The target is a DUF3168 domain-containing protein from Curtobacterium; the chain used here may be only one domain of it, and the DUF label marks a family defined by sequence rather than by a known function.

Target sequence: MSTTLATSDLTKLRDEITAAITAAGITAVAYLPDRLNPPLALVQPGSPYIEPSKTSRPGAVRWAIHHEVILLVAPGDKRHQTVSLDALIEDSLGALVPFGIDQVAQPYSLQIGQNGPSYFAARIQLTTTR

The site is formed mainly by two helical stretches of the target. One supplies E16, A19, A20, T22, A23 and A24, followed by G25 in a loop; the other supplies D91, G94, A95 and V97, followed by P98 and F99 in a loop. Most of this surface is small and nonpolar, with charge at E16 and D91 and a hydroxyl group at T22. The binder is a 77-residue minibinder that meets the site with two helices, called helix 1 and helix 2 below.

Starting binder sequence: HLSEEERREEREELAEAVFIPLATLLAGIVLAMARREAEQAPGLSEEEQEEARQRRKRIARSAFRGIEAIYYFILSL

A model of the two together, with the target as the first chain:
């Protein structure tokens, strides 16, 4: 049958990832909100977003779909932020097992907007094959 | 007769097929609770608002552990 990836499949996958994190008790969004209320998980496309899977063959293309989950914790002293981020990572990884966890990249400082606050953040990288 | 790899793949597919609807339902319940908390917040103290948030998180985590248990049980069959 067709190997075409339908637009509704991409939306469905993003919603499923977001729903799993929400079900684990973590505030999760698929788009950056106007106001951030950490702790928060942001589900976004990866880079690259979609590419042919290495398991593809002629006439049977499968797609590797990459997502990133950006975890943010509330500002505070650095020890508290580190402990809070570790806990948020652990809870998020439990929720994300069905979605092809690749790695958790090194935590970093993320500034939202020009002259906005900085948040201690982590990035979980996911790959789902379709 | 299926190979070991094929049986593992079938268990993974089944586990995901069960996990995703359950997680979606639970997420809807958690969001509904959060919306009700936001509607009630103007009439509540900060302590009462924090208590409501913590209750919601405890309920979500307890239910989610049940969903996880089902997922891993299926993987172990």

The structures and the binding outcomes described here are all calculated; none comes from an experiment. Each design is compared with the current lead, at first the starting binder, and replaces it only if its predicted binding is stronger.

The first design carries three substitutions, F19M in helix 1 and E68L and Y72L in helix 2. Its predicted binding is much weaker, so the starting binder remains the current lead. In that binder, F19 rests against target A20 and P98, while E68 and Y72 lie at the margin, near target G94 and V97. The model does not place the variant reliably, so there are no new contacts to compare. Losing the aromatic ring at position 19 may matter, but the three changes cannot be separated here.

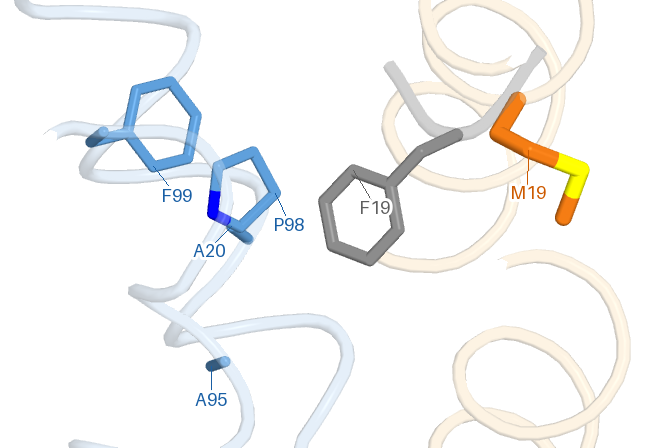
Binder F19M, with the old side chain in gray and the new one in orange, laid onto the earlier design's pose beside target A20, A95, P98 and F99 in blue. Only one of the repeated predictions is pictured each time, with dashes for its possible hydrogen bonds; the description keeps to bonds found in a majority of the models.

The next design has a single substitution in helix 2, F64W. It underperforms the current lead in silico by a wide margin and is not carried forward. F64 sits against target A23, A24 and A95, a patch made of small side chains. With tryptophan, no dependable placement emerges. A plausible reason is size: the larger ring system may not fit where phenylalanine does.

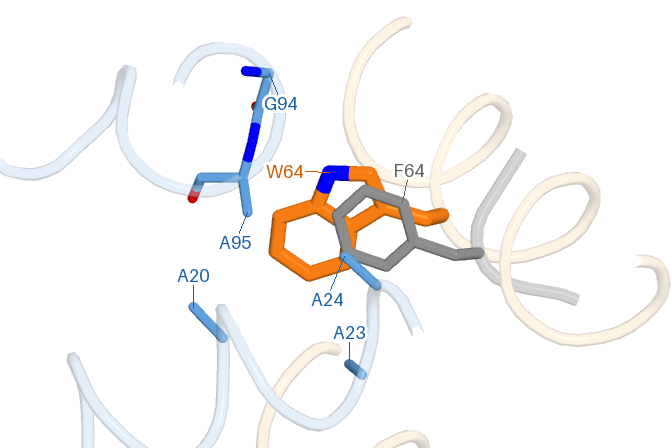
Binder F64W beside target A20, A23, A24, G94 and A95.

F19V changes helix 1 alone. This substitution is predicted to weaken binding greatly, and the lead is unchanged. The phenylalanine it replaces covers target A20 and P98; valine is smaller and has no ring, and the model gives no trustworthy pose for it. The likely cost is lost nonpolar surface against those two residues.

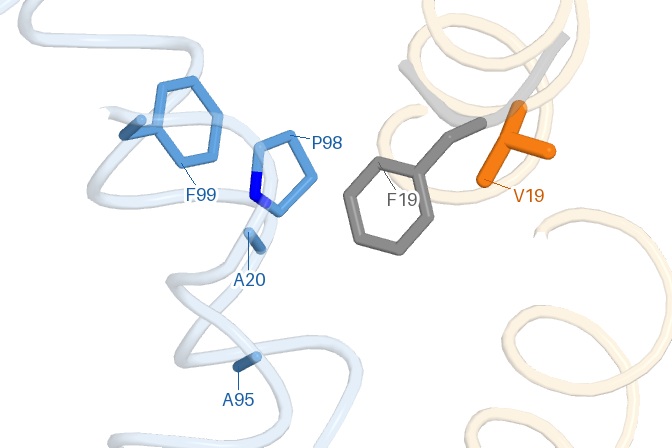
Binder F19V, laid onto the earlier design's pose, beside target A20, A95, P98 and F99.

F64Y returns to helix 2 and keeps an aromatic ring while adding a hydroxyl group. Predicted binding is again far weaker than the lead's, so F64 stays. The original ring lies on target A23, A24 and A95, none of which has a polar side chain. The variant's position is not predicted with confidence, but the added polar group may be poorly suited to such nonpolar surroundings.

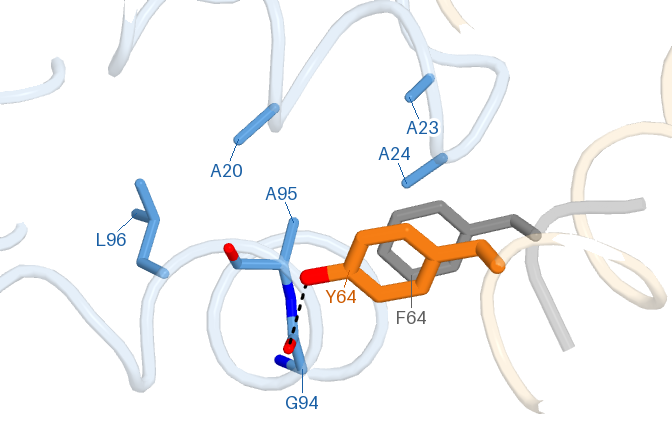
Binder F64Y beside target A20, A23, A24, G94, A95 and L96.

V30S, in helix 1, swaps a nonpolar side chain for a small polar one. The design is predicted to bind more weakly than the current lead, which is kept. V30 makes only slight contact with target T22, and S30 holds no lasting contact with the target at all. The simplest inference is that serine gives up the little nonpolar surface that valine offers here.

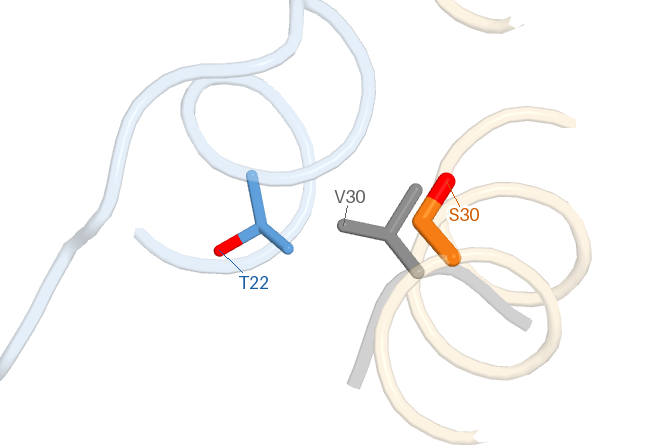
Binder V30S beside target T22.

L31E, one residue further along helix 1, puts a negative charge where a leucine was. It outperforms the lead in silico by a large margin and becomes the current lead. Both L31 and E31 lie against target T22, so the contacts alone do not account for so large a gain. One possibility is that a charged side chain is better suited than leucine to a spot beside a polar threonine.

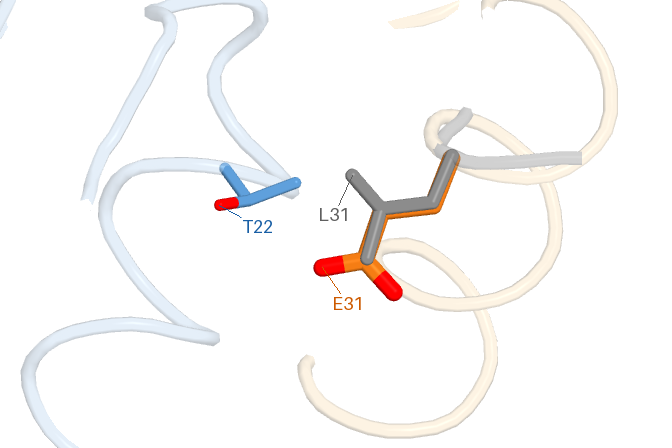
Binder L31E beside target T22.

T24N, also in helix 1, exchanges one polar side chain for a slightly larger one. Predicted binding is essentially unchanged, and the lead stays as it was. T24 just reaches target A19; N24 touches A19 equally lightly and adds a similarly slight contact with target E16. Contacts this marginal probably carry little weight.

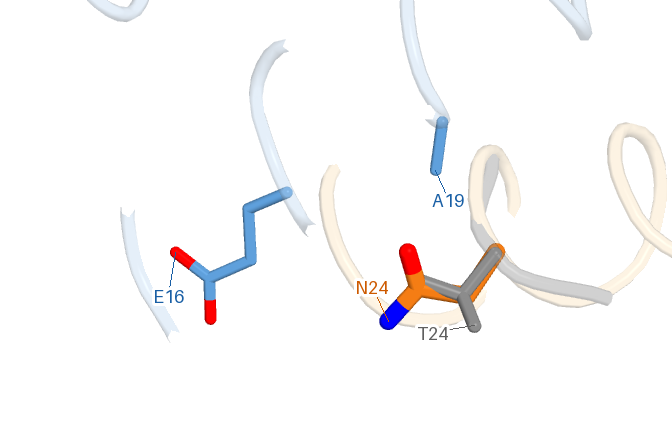
Binder T24N beside target E16 and A19.

The following design combines L26T and E31W in helix 1 with A60L in helix 2. Taken together, these substitutions are predicted to weaken binding severely, and the lead holds. Before the change, L26 rests on target A23, E31 lies against target T22, and A60 skims target A23, A24 and G25. None of the three new side chains can be placed with confidence. L26T removes nonpolar surface while the other two add bulk, and nothing here shows which change does the damage.

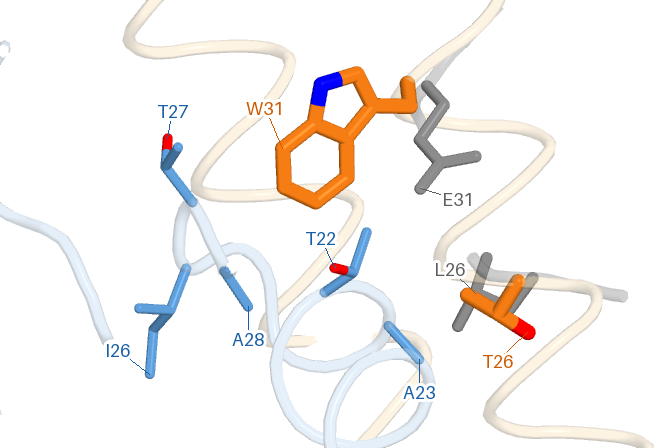
Binder L26T and E31W, laid onto the earlier design's pose, beside target T22, A23, I26, T27 and A28.

R61H alters a charged position in helix 2. Its predicted binding is weaker than the lead's, and R61 is retained. The arginine forms a salt bridge with target D91. The histidine side chain instead makes a hydrogen bond to the backbone of target A24. Losing the pairing of opposite charges probably costs more than the new hydrogen bond returns.

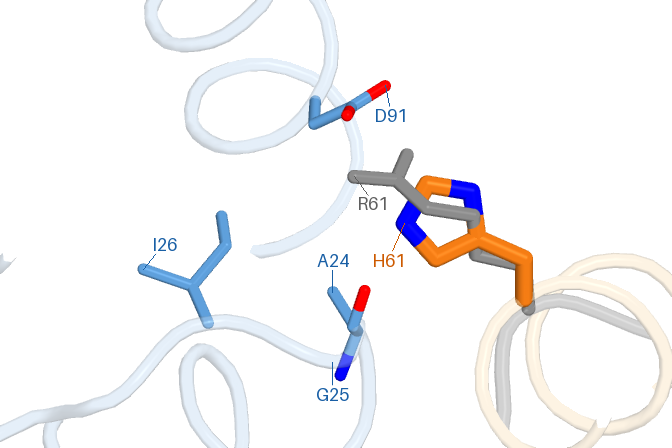
Binder R61H beside target A24, G25, I26 and D91.

A52P introduces a proline into helix 2. The computed result is about level with the lead, which is not replaced. Neither A52 nor P52 has a lasting contact with the target, which fits the lack of change. Proline often disturbs helices, so the absence of a predicted binding penalty does not show that the fold would tolerate it.

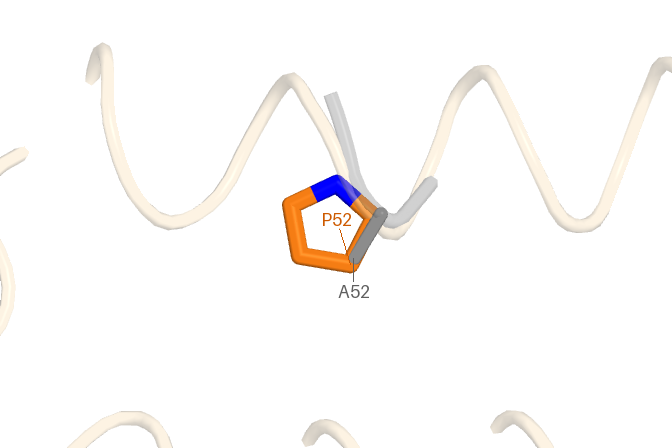
Binder A52P, with no target residue close enough to be drawn.

F19I places a branched, nonpolar side chain at position 19 of helix 1. Predicted binding is much weaker, and the current lead keeps its phenylalanine. F19 spans target A20 and P98, whereas I19 has no dependable pose. Isoleucine is nonpolar too, so greasiness alone does not seem to be enough; the size and flatness of the aromatic ring may be what counts.

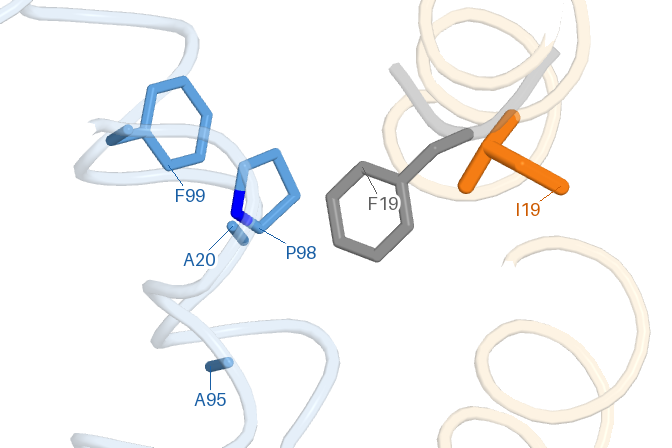
Binder F19I, laid onto the earlier design's pose, beside target A20, A95, P98 and F99.

T24V makes position 24 of helix 1 nonpolar. The design is predicted to perform about as well as the lead, with no gain to carry forward. Threonine and valine are similar in size, and both make the same faint contact with target A19. Polarity appears to matter little at this spot.

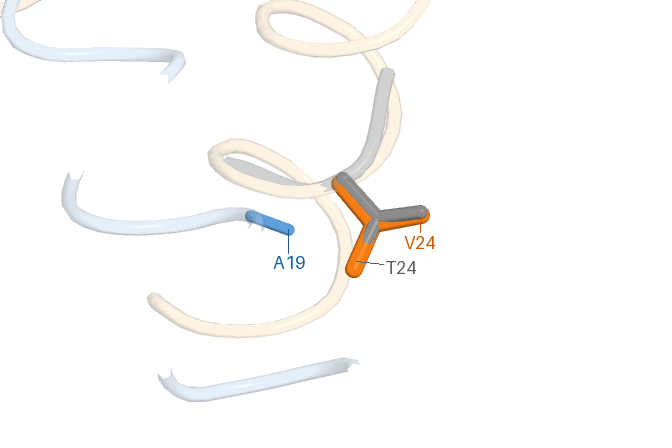
Binder T24V beside target A19.

Another combined design carries E16F and A23F in helix 1 and R61Y in helix 2. It falls far behind the lead in silico and is dropped. In the lead, E16 lightly touches target P98, A23 lies near target A19, A20 and A23, and R61 pairs with target D91. The variant's pose is too uncertain to compare. R61Y removes the positive charge facing D91, and A23F adds bulk beside small alanines; either could contribute, but the blame cannot be divided.

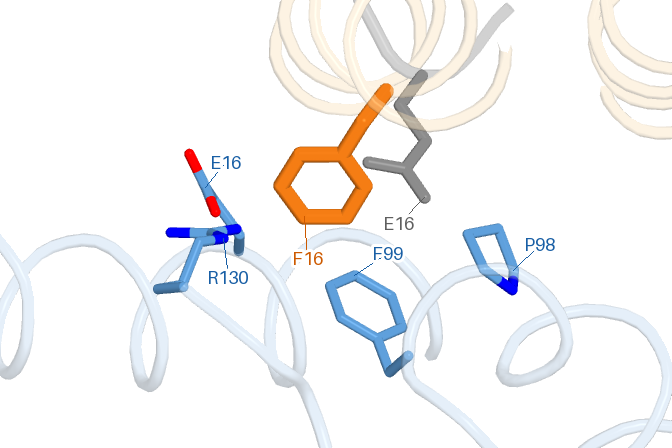
Binder E16F beside target E16, P98, F99 and R130.

L26F, a single change in helix 1, replaces a leucine with a larger aromatic residue. Predicted binding drops sharply, and the lead is unchanged. L26 rests on target A23, and the model finds no reliable arrangement with F26. Extra bulk against this small alanine is a reasonable explanation.

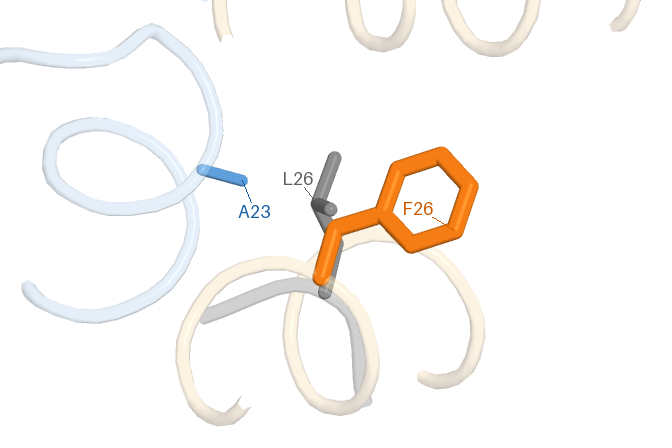
Binder L26F beside target A23.

E16R reverses the charge at position 16 of helix 1. This substitution is predicted to strengthen binding, and the design becomes the current lead. E16 only brushes target P98, while R16 lies firmly against it. The longer arginine side chain probably offers more surface to the proline.

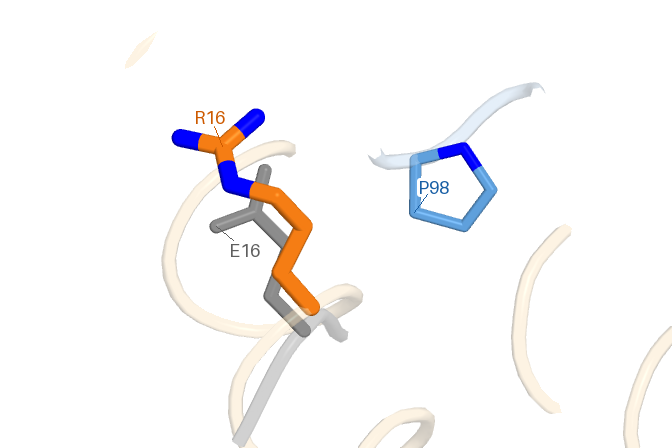
Binder E16R beside target P98.

The next design joins A23S in helix 1 with K57Q and E68Q in helix 2. Together they are predicted to strengthen binding, and this design takes over as the current lead. S23 keeps the light contacts of A23 with target A19, A20 and A23, and Q57 stays at the edge of target G25 as K57 did. E68 makes only slight contact with target G94, whereas the Q68 side chain forms a hydrogen bond to that residue's backbone. The unchanged F19 also gains contact with target F99. The hydrogen bond may help, but no single substitution can be credited.

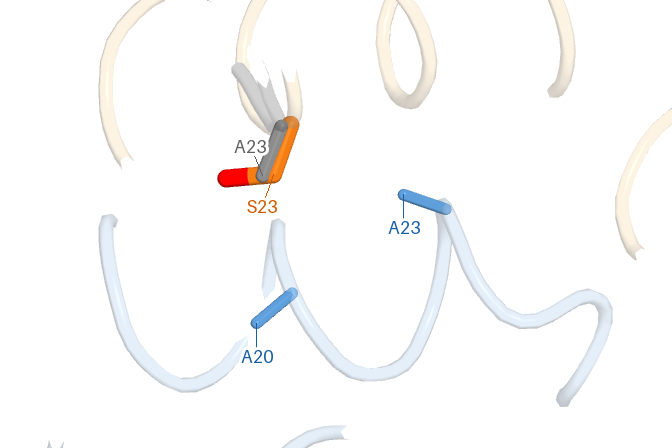
Binder A23S beside target A20 and A23.

This last lead is the best design overall, with predicted binding far stronger than the starting binder's and a confidently modelled interface. It carries E16R, A23S, L31E, K57Q and E68Q.

Final binder sequence: HLSEEERREEREELARAVFIPLSTLLAGIVEAMARREAEQAPGLSEEEQEEARQRRQRIARSAFRGIQAIYYFILSL

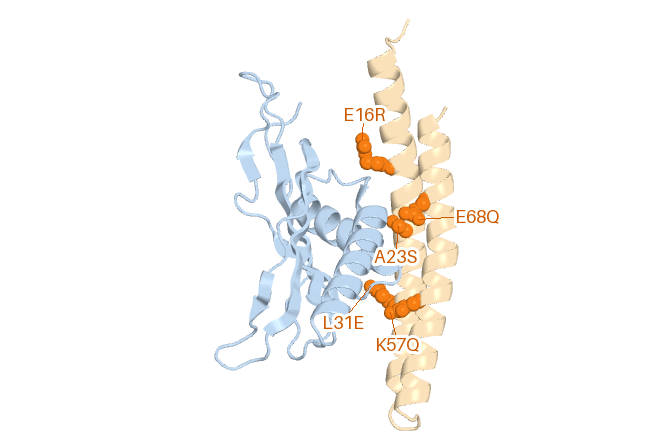
The whole final complex, with the target in pale blue, the binder in pale orange and the side chains that differ from the start as orange spheres.

The predictions favor a binder that lays closely fitted nonpolar side chains over this target's small residues and places polar or charged groups around them. Position 19 favors phenylalanine, which in the final model covers target A20, P98 and F99; valine and isoleucine both fare much worse alone, and methionine does so in a combination. Position 64 also favors phenylalanine, against target A23, A24 and A95, with neither tryptophan's bulk nor tyrosine's hydroxyl accepted. Position 26 favors leucine over phenylalanine on target A23; threonine was tried only alongside other changes.

Near target T22, valine is preferred to serine at position 30, but glutamate is strongly preferred to leucine at position 31. Arginine is favored at position 61, where it pairs with target D91, and at position 16, where it lies along target P98. Glutamine at position 68 is promising for its hydrogen bond to the backbone of target G94, though its own effect was never isolated. Position 24 is permissive, at least for threonine, asparagine and valine. The changes to avoid are those that shrink or reshape the ring at 19, enlarge the side chains at 26 or 64, or remove the positive charge opposite D91.